User: A methionine on one of the target's helices sits amid leucines and isoleucines, with lysines along the edge of the patch. The target is a Stage 0 sporulation protein A homolog from Heliobacterium, possibly just one domain, and the binder is an 83-residue minibinder.

Target: MGTSSDKKSENGKTIIQTDNSSVTVLLVEDNLMNQKLMKILLNKLGYKVDCVNNGLESLTAVTEHQYSLILMDIQMPIMDGLEATRNIRKNEHQYVKNTPIIAVSANRMDEYRDRCFAAGMNDYISKPIEIDELKTKLNYFLSKNCA

Starting binder: SAAERASRALPEYARRAMRRLADVGDEELADDFFQFMEFADRLLEDYSRTGSEEEVEELAREIIREFEEALEEQIEEARRRRQ

This is the structural model for those sequences.
Amino acid sequence: MGTSSDKKSENGKTIIQTDNSSVTVLLVEDNLMNQKLMKILLNKLGYKVDCVNNGLESLTAVTEHQYSLILMDIQMPIMDGLEATRNIRKNEHQYVKNTPIIAVSANRMDEYRDRCFAAGMNDYISKPIEIDELKTKLNYFLSKNCA
Amino acid sequence: SAAERASRALPEYARRAMRRLADVGDEELADDFFQFMEFADRLLEDYSRTGSEEEVEELAREIIREFEEALEEQIEEARRRRQ
């Protein structure tokens, strides 16, 4: 029998959550050290985190689990974040198609931002990551469905 | 102060790790490690604004533990590629 920790499969009600432990974030990042640091940060903010190494793995992950938000690095081998996002937005399942995606980009140029939104991302954050900015963006996307 | 001493653990670790990376001779790995230590330092500094001295020290140890695990794997892989 599944444990009570898998609340995503039961989400059909508007319930205000003050505890982030029921929220799982998918981190798509090809660098192992970045994965470790981001996982520490996200865990300290109260989120559960699954990590995958590239865009292709993210496509498999979203079919296996329901995520409340995806942090998607843009430049990755095998499948980059723009291509992964376009494929996620074409998914037939509504919960996958509509998952919030925040791009993580090494480039602050407006043209990269425009390409991210055109691919279907909901927001972006530039490297080096400003922690207060990340907290604000996570809170915006994760709390507005639970407020 | 104890908070200042706790914040020195990460820089001390970084210095020792950089010596190990110099022995490996993989400049890309060393550059990656340096960038990640800079991010880790910012994470620790951010947490110190709201955490107790004990909590900040524990976070620093957690970061070091996670980095050492990842670093050992990457150093071993780098050594295999050079042999």

How do they meet?

Advisor: Every structure and binding effect here is computed, and none has been measured. The binder's second and third helices cover that methionine, target M33, and the hydrophobic surface around target L37, I40, L41 and I131. Salt bridges reach target K36, K44, D132 and K135. Each design is compared with the working design, the best so far.

User: What do A40F, L43M, I63W and F67Y do to the binder?

Advisor: Predicted affinity falls sharply. These positions span both contact helices: A40 and F67 rest on target L37, L43 meets target L41 and I131, and I63 grazes target L37 and I40. Afterward, no reliable bound structure emerges. Crowding is plausible, but no single change can be blamed.

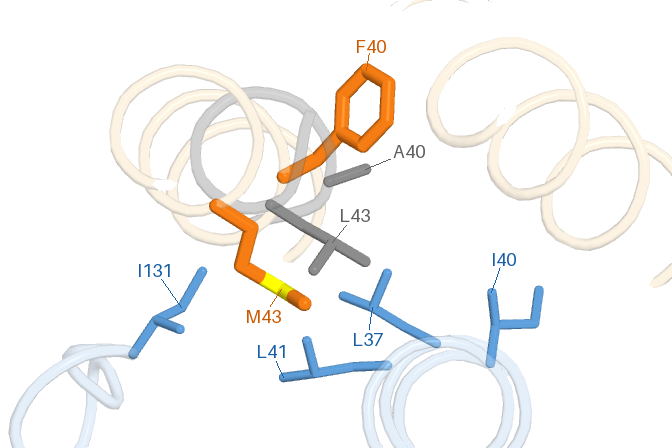
L43M and A40F near target L37, I40, L41 and I131, with old side chains gray, new ones orange and target residues blue. Throughout, dashed lines are the polar contacts of just the one model drawn; a bond that most other predictions lack is treated as absent in the text.

User: And F39V, L59F, E66D and F67H?

Advisor: The calculation strongly disfavors them. Originally, F39 covers target L37, M38, I129 and I131, L59 leans on target K44, and E66 pairs with target K36. Shrinking F39 and making F67 polar may weaken hydrophobic packing, but the new arrangement is too uncertain to tell.

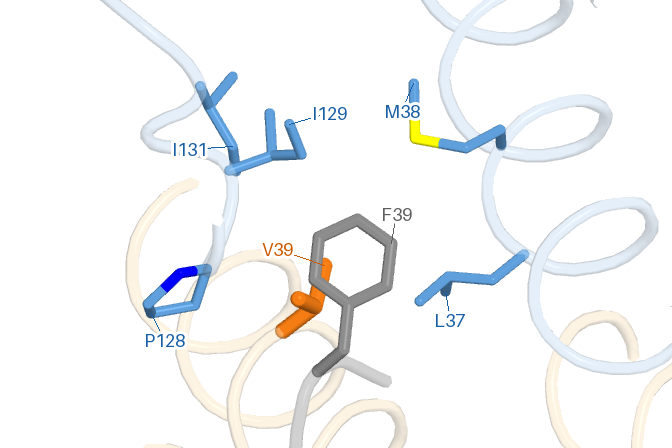
F39V beside target L37, M38, I129 and I131.

User: What about A40V alone?

Advisor: It is predicted to impair binding severely, again leaving no dependable placement. Alanine fits against target L37, and branched valine probably needs more room than exists there.

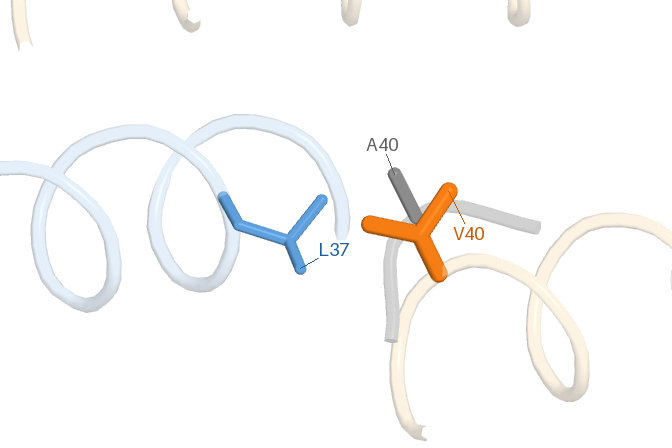
A40V with target L37.

User: How does L59Y fare?

Advisor: Predicted affinity holds level, so the starting binder remains the working design. On the third helix, tyrosine keeps leucine's contact with target K44 and adds target I40. Binder E62 loses its salt bridge to that lysine, however, so gains and losses may cancel.

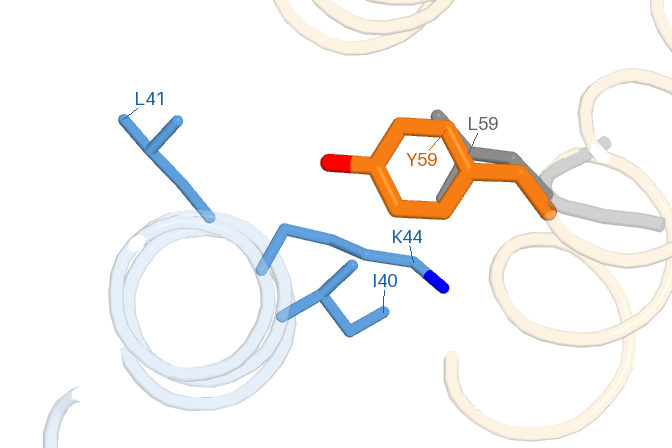
L59Y among target I40, L41 and K44.

User: What happens with F36Y?

Advisor: Predicted affinity rises, and this becomes the working design. The second-helix ring still lies on target N31, M33 and N34 and now reaches target L37, while binder L43 picks up target I40. A hydroxyl-bearing ring may suit this partly polar spot, though no new hydrogen bond appears.

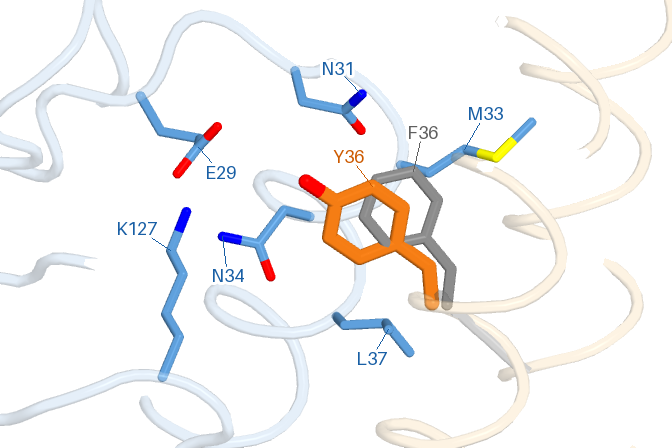
F36Y with target N31, M33, N34 and L37.

User: And R42F with Q74I?

Advisor: The pair is disfavored by the calculation and dropped. Arginine skims target P128, I129 and I131, whereas phenylalanine skims only the last. On the third helix, isoleucine settles on target M33, which glutamine only brushes, and binder Y36 gains a hydrogen bond to target N31. These contacts do not clearly explain the decline.

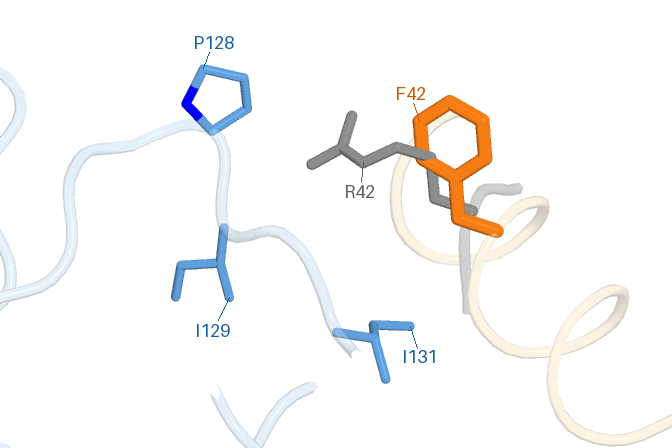
R42F near target P128, I129 and I131.

User: What about D46W and G51H?

Advisor: Together they are predicted to improve binding, and both join the working design. On the second helix, aspartate touches target I131 and pairs with target K135, but sits near the like charge of target D132. Tryptophan gives up the salt bridge, spreads over target L41, L45 and I131, and hydrogen-bonds to D132. Added burial and less repulsion are plausible reasons, although G51H, in a loop without lasting target contact, may contribute.

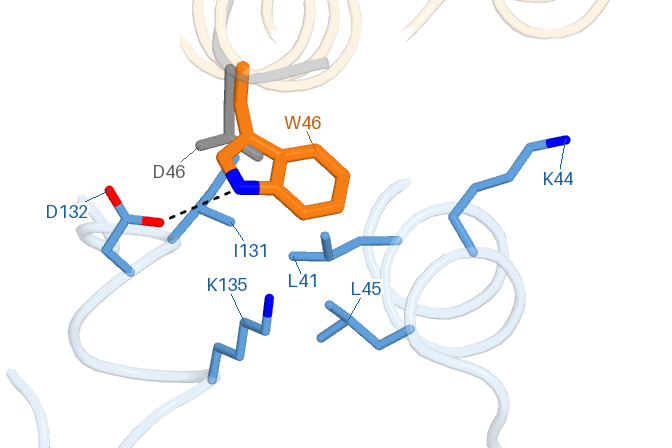
D46W with target L41, L45, I131, D132 and K135.

User: Does E73W matter?

Advisor: The calculation is indifferent, so it is left out. This third-helix glutamate only grazes target L32, and the larger tryptophan finds no stable contact.

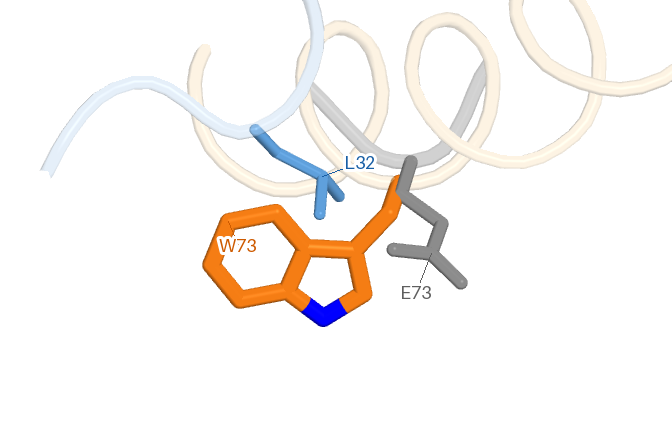
E73W near target L32.

User: And D31R with Q74M?

Advisor: Predicted binding is about the same, and neither is kept. Binder position 31, on the second helix, stays clear of the target with either charge. Methionine sits more firmly than glutamine on target M33, while binder F39 loses touch with target L41.

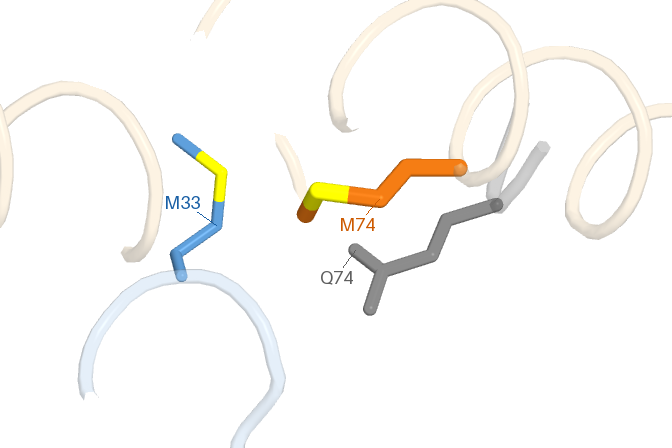
Q74M beside target M33.

User: What of Y36E, I63L, F67L and E69R?

Advisor: Predicted affinity hardly moves, and the working design stands. E36 keeps target M33 and N34 but loses target N31 and L37. L63 shifts from target L37 to I40, L67 holds target L37 but releases M33, and R69 forfeits the salt bridge to target K36. The contacts do not explain why these losses cost so little.

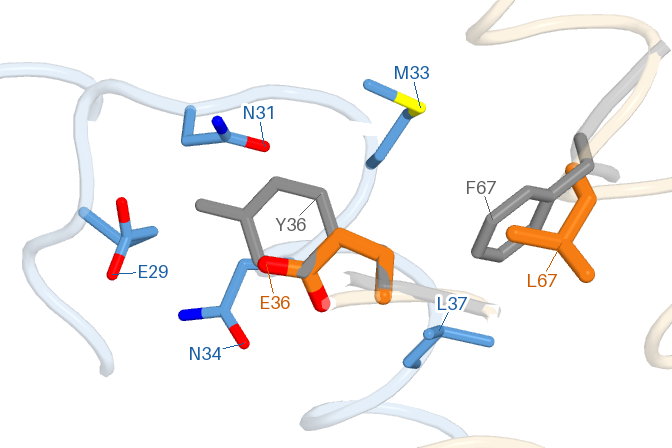
Y36E and F67L with target N31, M33, N34 and L37.

User: How about A9L, F39Q, W46H and Q74M?

Advisor: The calculation rates them about even, so none carries forward. L9, on the first helix, is off the interface. Q39 trades some hydrophobic packing for a hydrogen bond to the backbone of target I129. H46 loses target L41 and L45 but retains I131 and the hydrogen bond to D132, and M74 again meets target M33. The polar contacts may offset the lost packing.

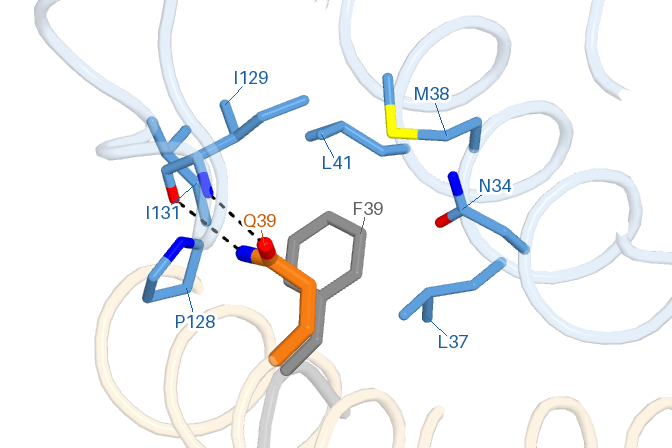
F39Q near target L37, M38, P128, I129 and I131.

User: And F39E, L43F, E66G and Q74M?

Advisor: They are favored by the calculation, and all enter the working design. F43 keeps leucine's hold on target L41 and I131 and extends to target L37, I40 and K44. E39 withdraws from the hydrophobic patch to target P128, G66 abandons the salt bridge to target K36, and M74 covers target L32 and M33. The ring at 43 may take over surface vacated at 39, but its share of the benefit is not isolated.

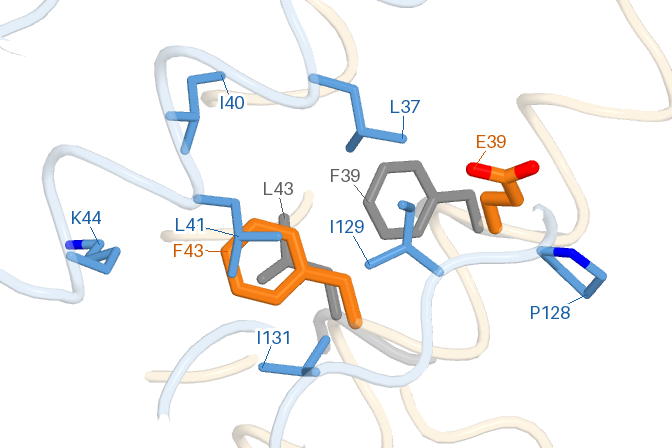
F39E and L43F with target L37, I40, L41, K44, P128 and I131.

User: What do E62L, I63M, F67M and M74F do?

Advisor: Predicted affinity drops steeply, and the set is discarded. L62 loosens from target I40, M63 loses target L37, and positions 67 and 74 lose their steady contacts, including those with target M33. The third helix seems to lose its grip, suggesting that shape matters as well as hydrophobicity.

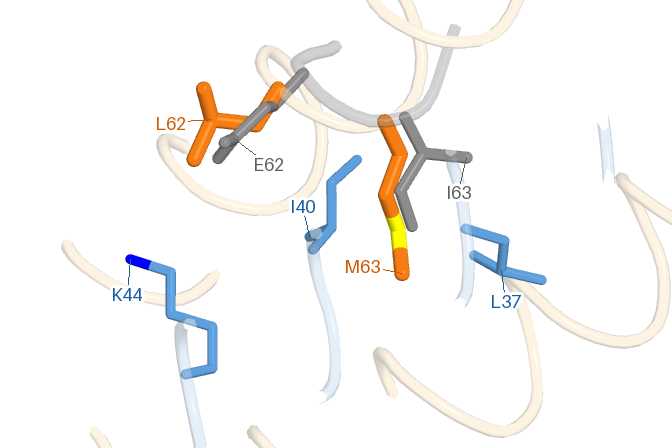
I63M and E62L near target L37, I40 and K44.

User: And binder M37V?

Advisor: It is predicted to be neutral and is not adopted. Neither side chain at this second-helix position engages the target, though binder A40 moves closer to target L37.

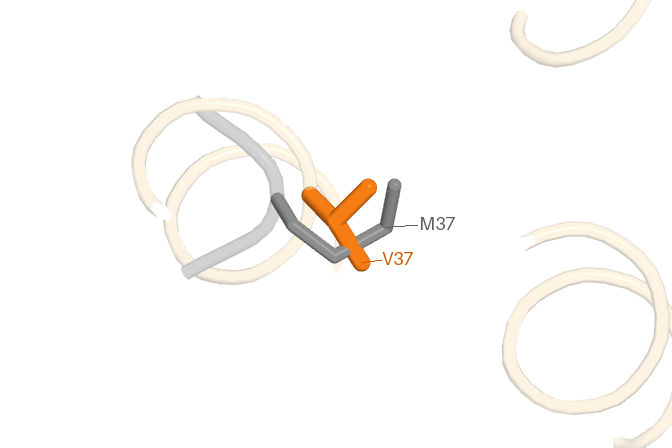
M37V, with no target residue close enough to be drawn.

User: What about F33H, E39V, F43M and L59Y?

Advisor: They are predicted to impair binding, so the working design is unchanged. H33 still meets target M33, V39 moves from target P128 to L37, and Y59 lies against target I40 and K44. M43 keeps most of phenylalanine's partners but loses target K44, and binder I63 loses target L37. Replacing the phenylalanines with a polar ring and a flexible chain may make the packing less snug.

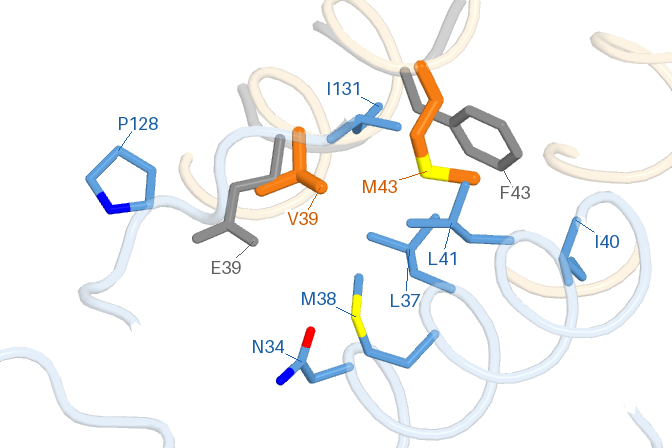
F43M and E39V with target L37, I40, L41, P128 and I131.

User: How do Y13W and A40G fare?

Advisor: Predicted affinity stays much the same, and neither is retained. Position 13, on the first helix, has no lasting target contact either way. Glycine brushes target L37 as alanine does, consistent with a spot that needs a small residue.

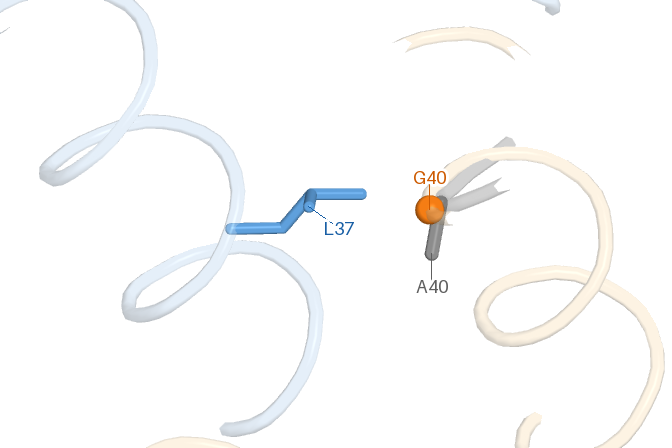
A40G beside target L37.

User: And R49K?

Advisor: The calculation shows no real preference, so arginine stays. By now this second-helix residue only skirts target D132, and lysine makes no steady contact, so little is at stake.

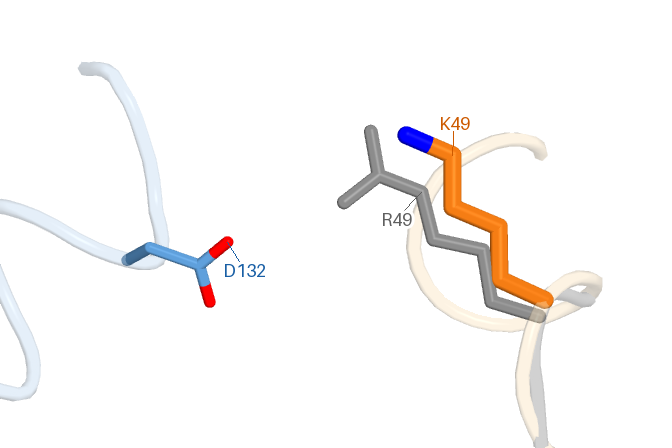
R49K near target D132.

User: Which design comes out best?

Advisor: The one carrying F36Y, F39E, L43F, D46W, G51H, E66G and Q74M. It is predicted to bind far better than the start, with a confidently modelled interface.

Its sequence: SAAERASRALPEYARRAMRRLADVGDEELADDFFQYMEEADRFLEWYSRTHSEEEVEELAREIIRGFEEALEEMIEEARRRRQ

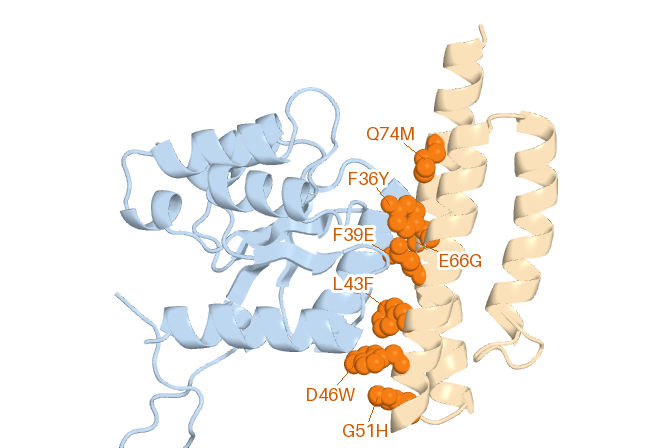
The whole final complex, with the target pale blue, the binder pale orange and side chains that differ from the start as orange spheres.

User: What does this target want from a binder?

Advisor: The predictions favor aromatic side chains along the second helix: F33 on target M33, Y36 by target N31, M33 and N34, F43 across target L37, I40, L41 and I131, and W46 over target L45 and I131 with a hydrogen bond to D132. On the third helix, binder I63, F67, A70 and M74 supply hydrophobic cover from target I40 and L37 to L32 and M33. Because many changes come in groups, the evidence for individual residues is uneven.

Position 39 can be polar, several rim salt bridges appear expendable, and extra bulk without new contact brings no predicted gain. The predictions argue against enlarging position 40 beyond alanine, and against reshaping 62, 63, 67 and 74 together in a way that loosens the third helix from target M33 and L37.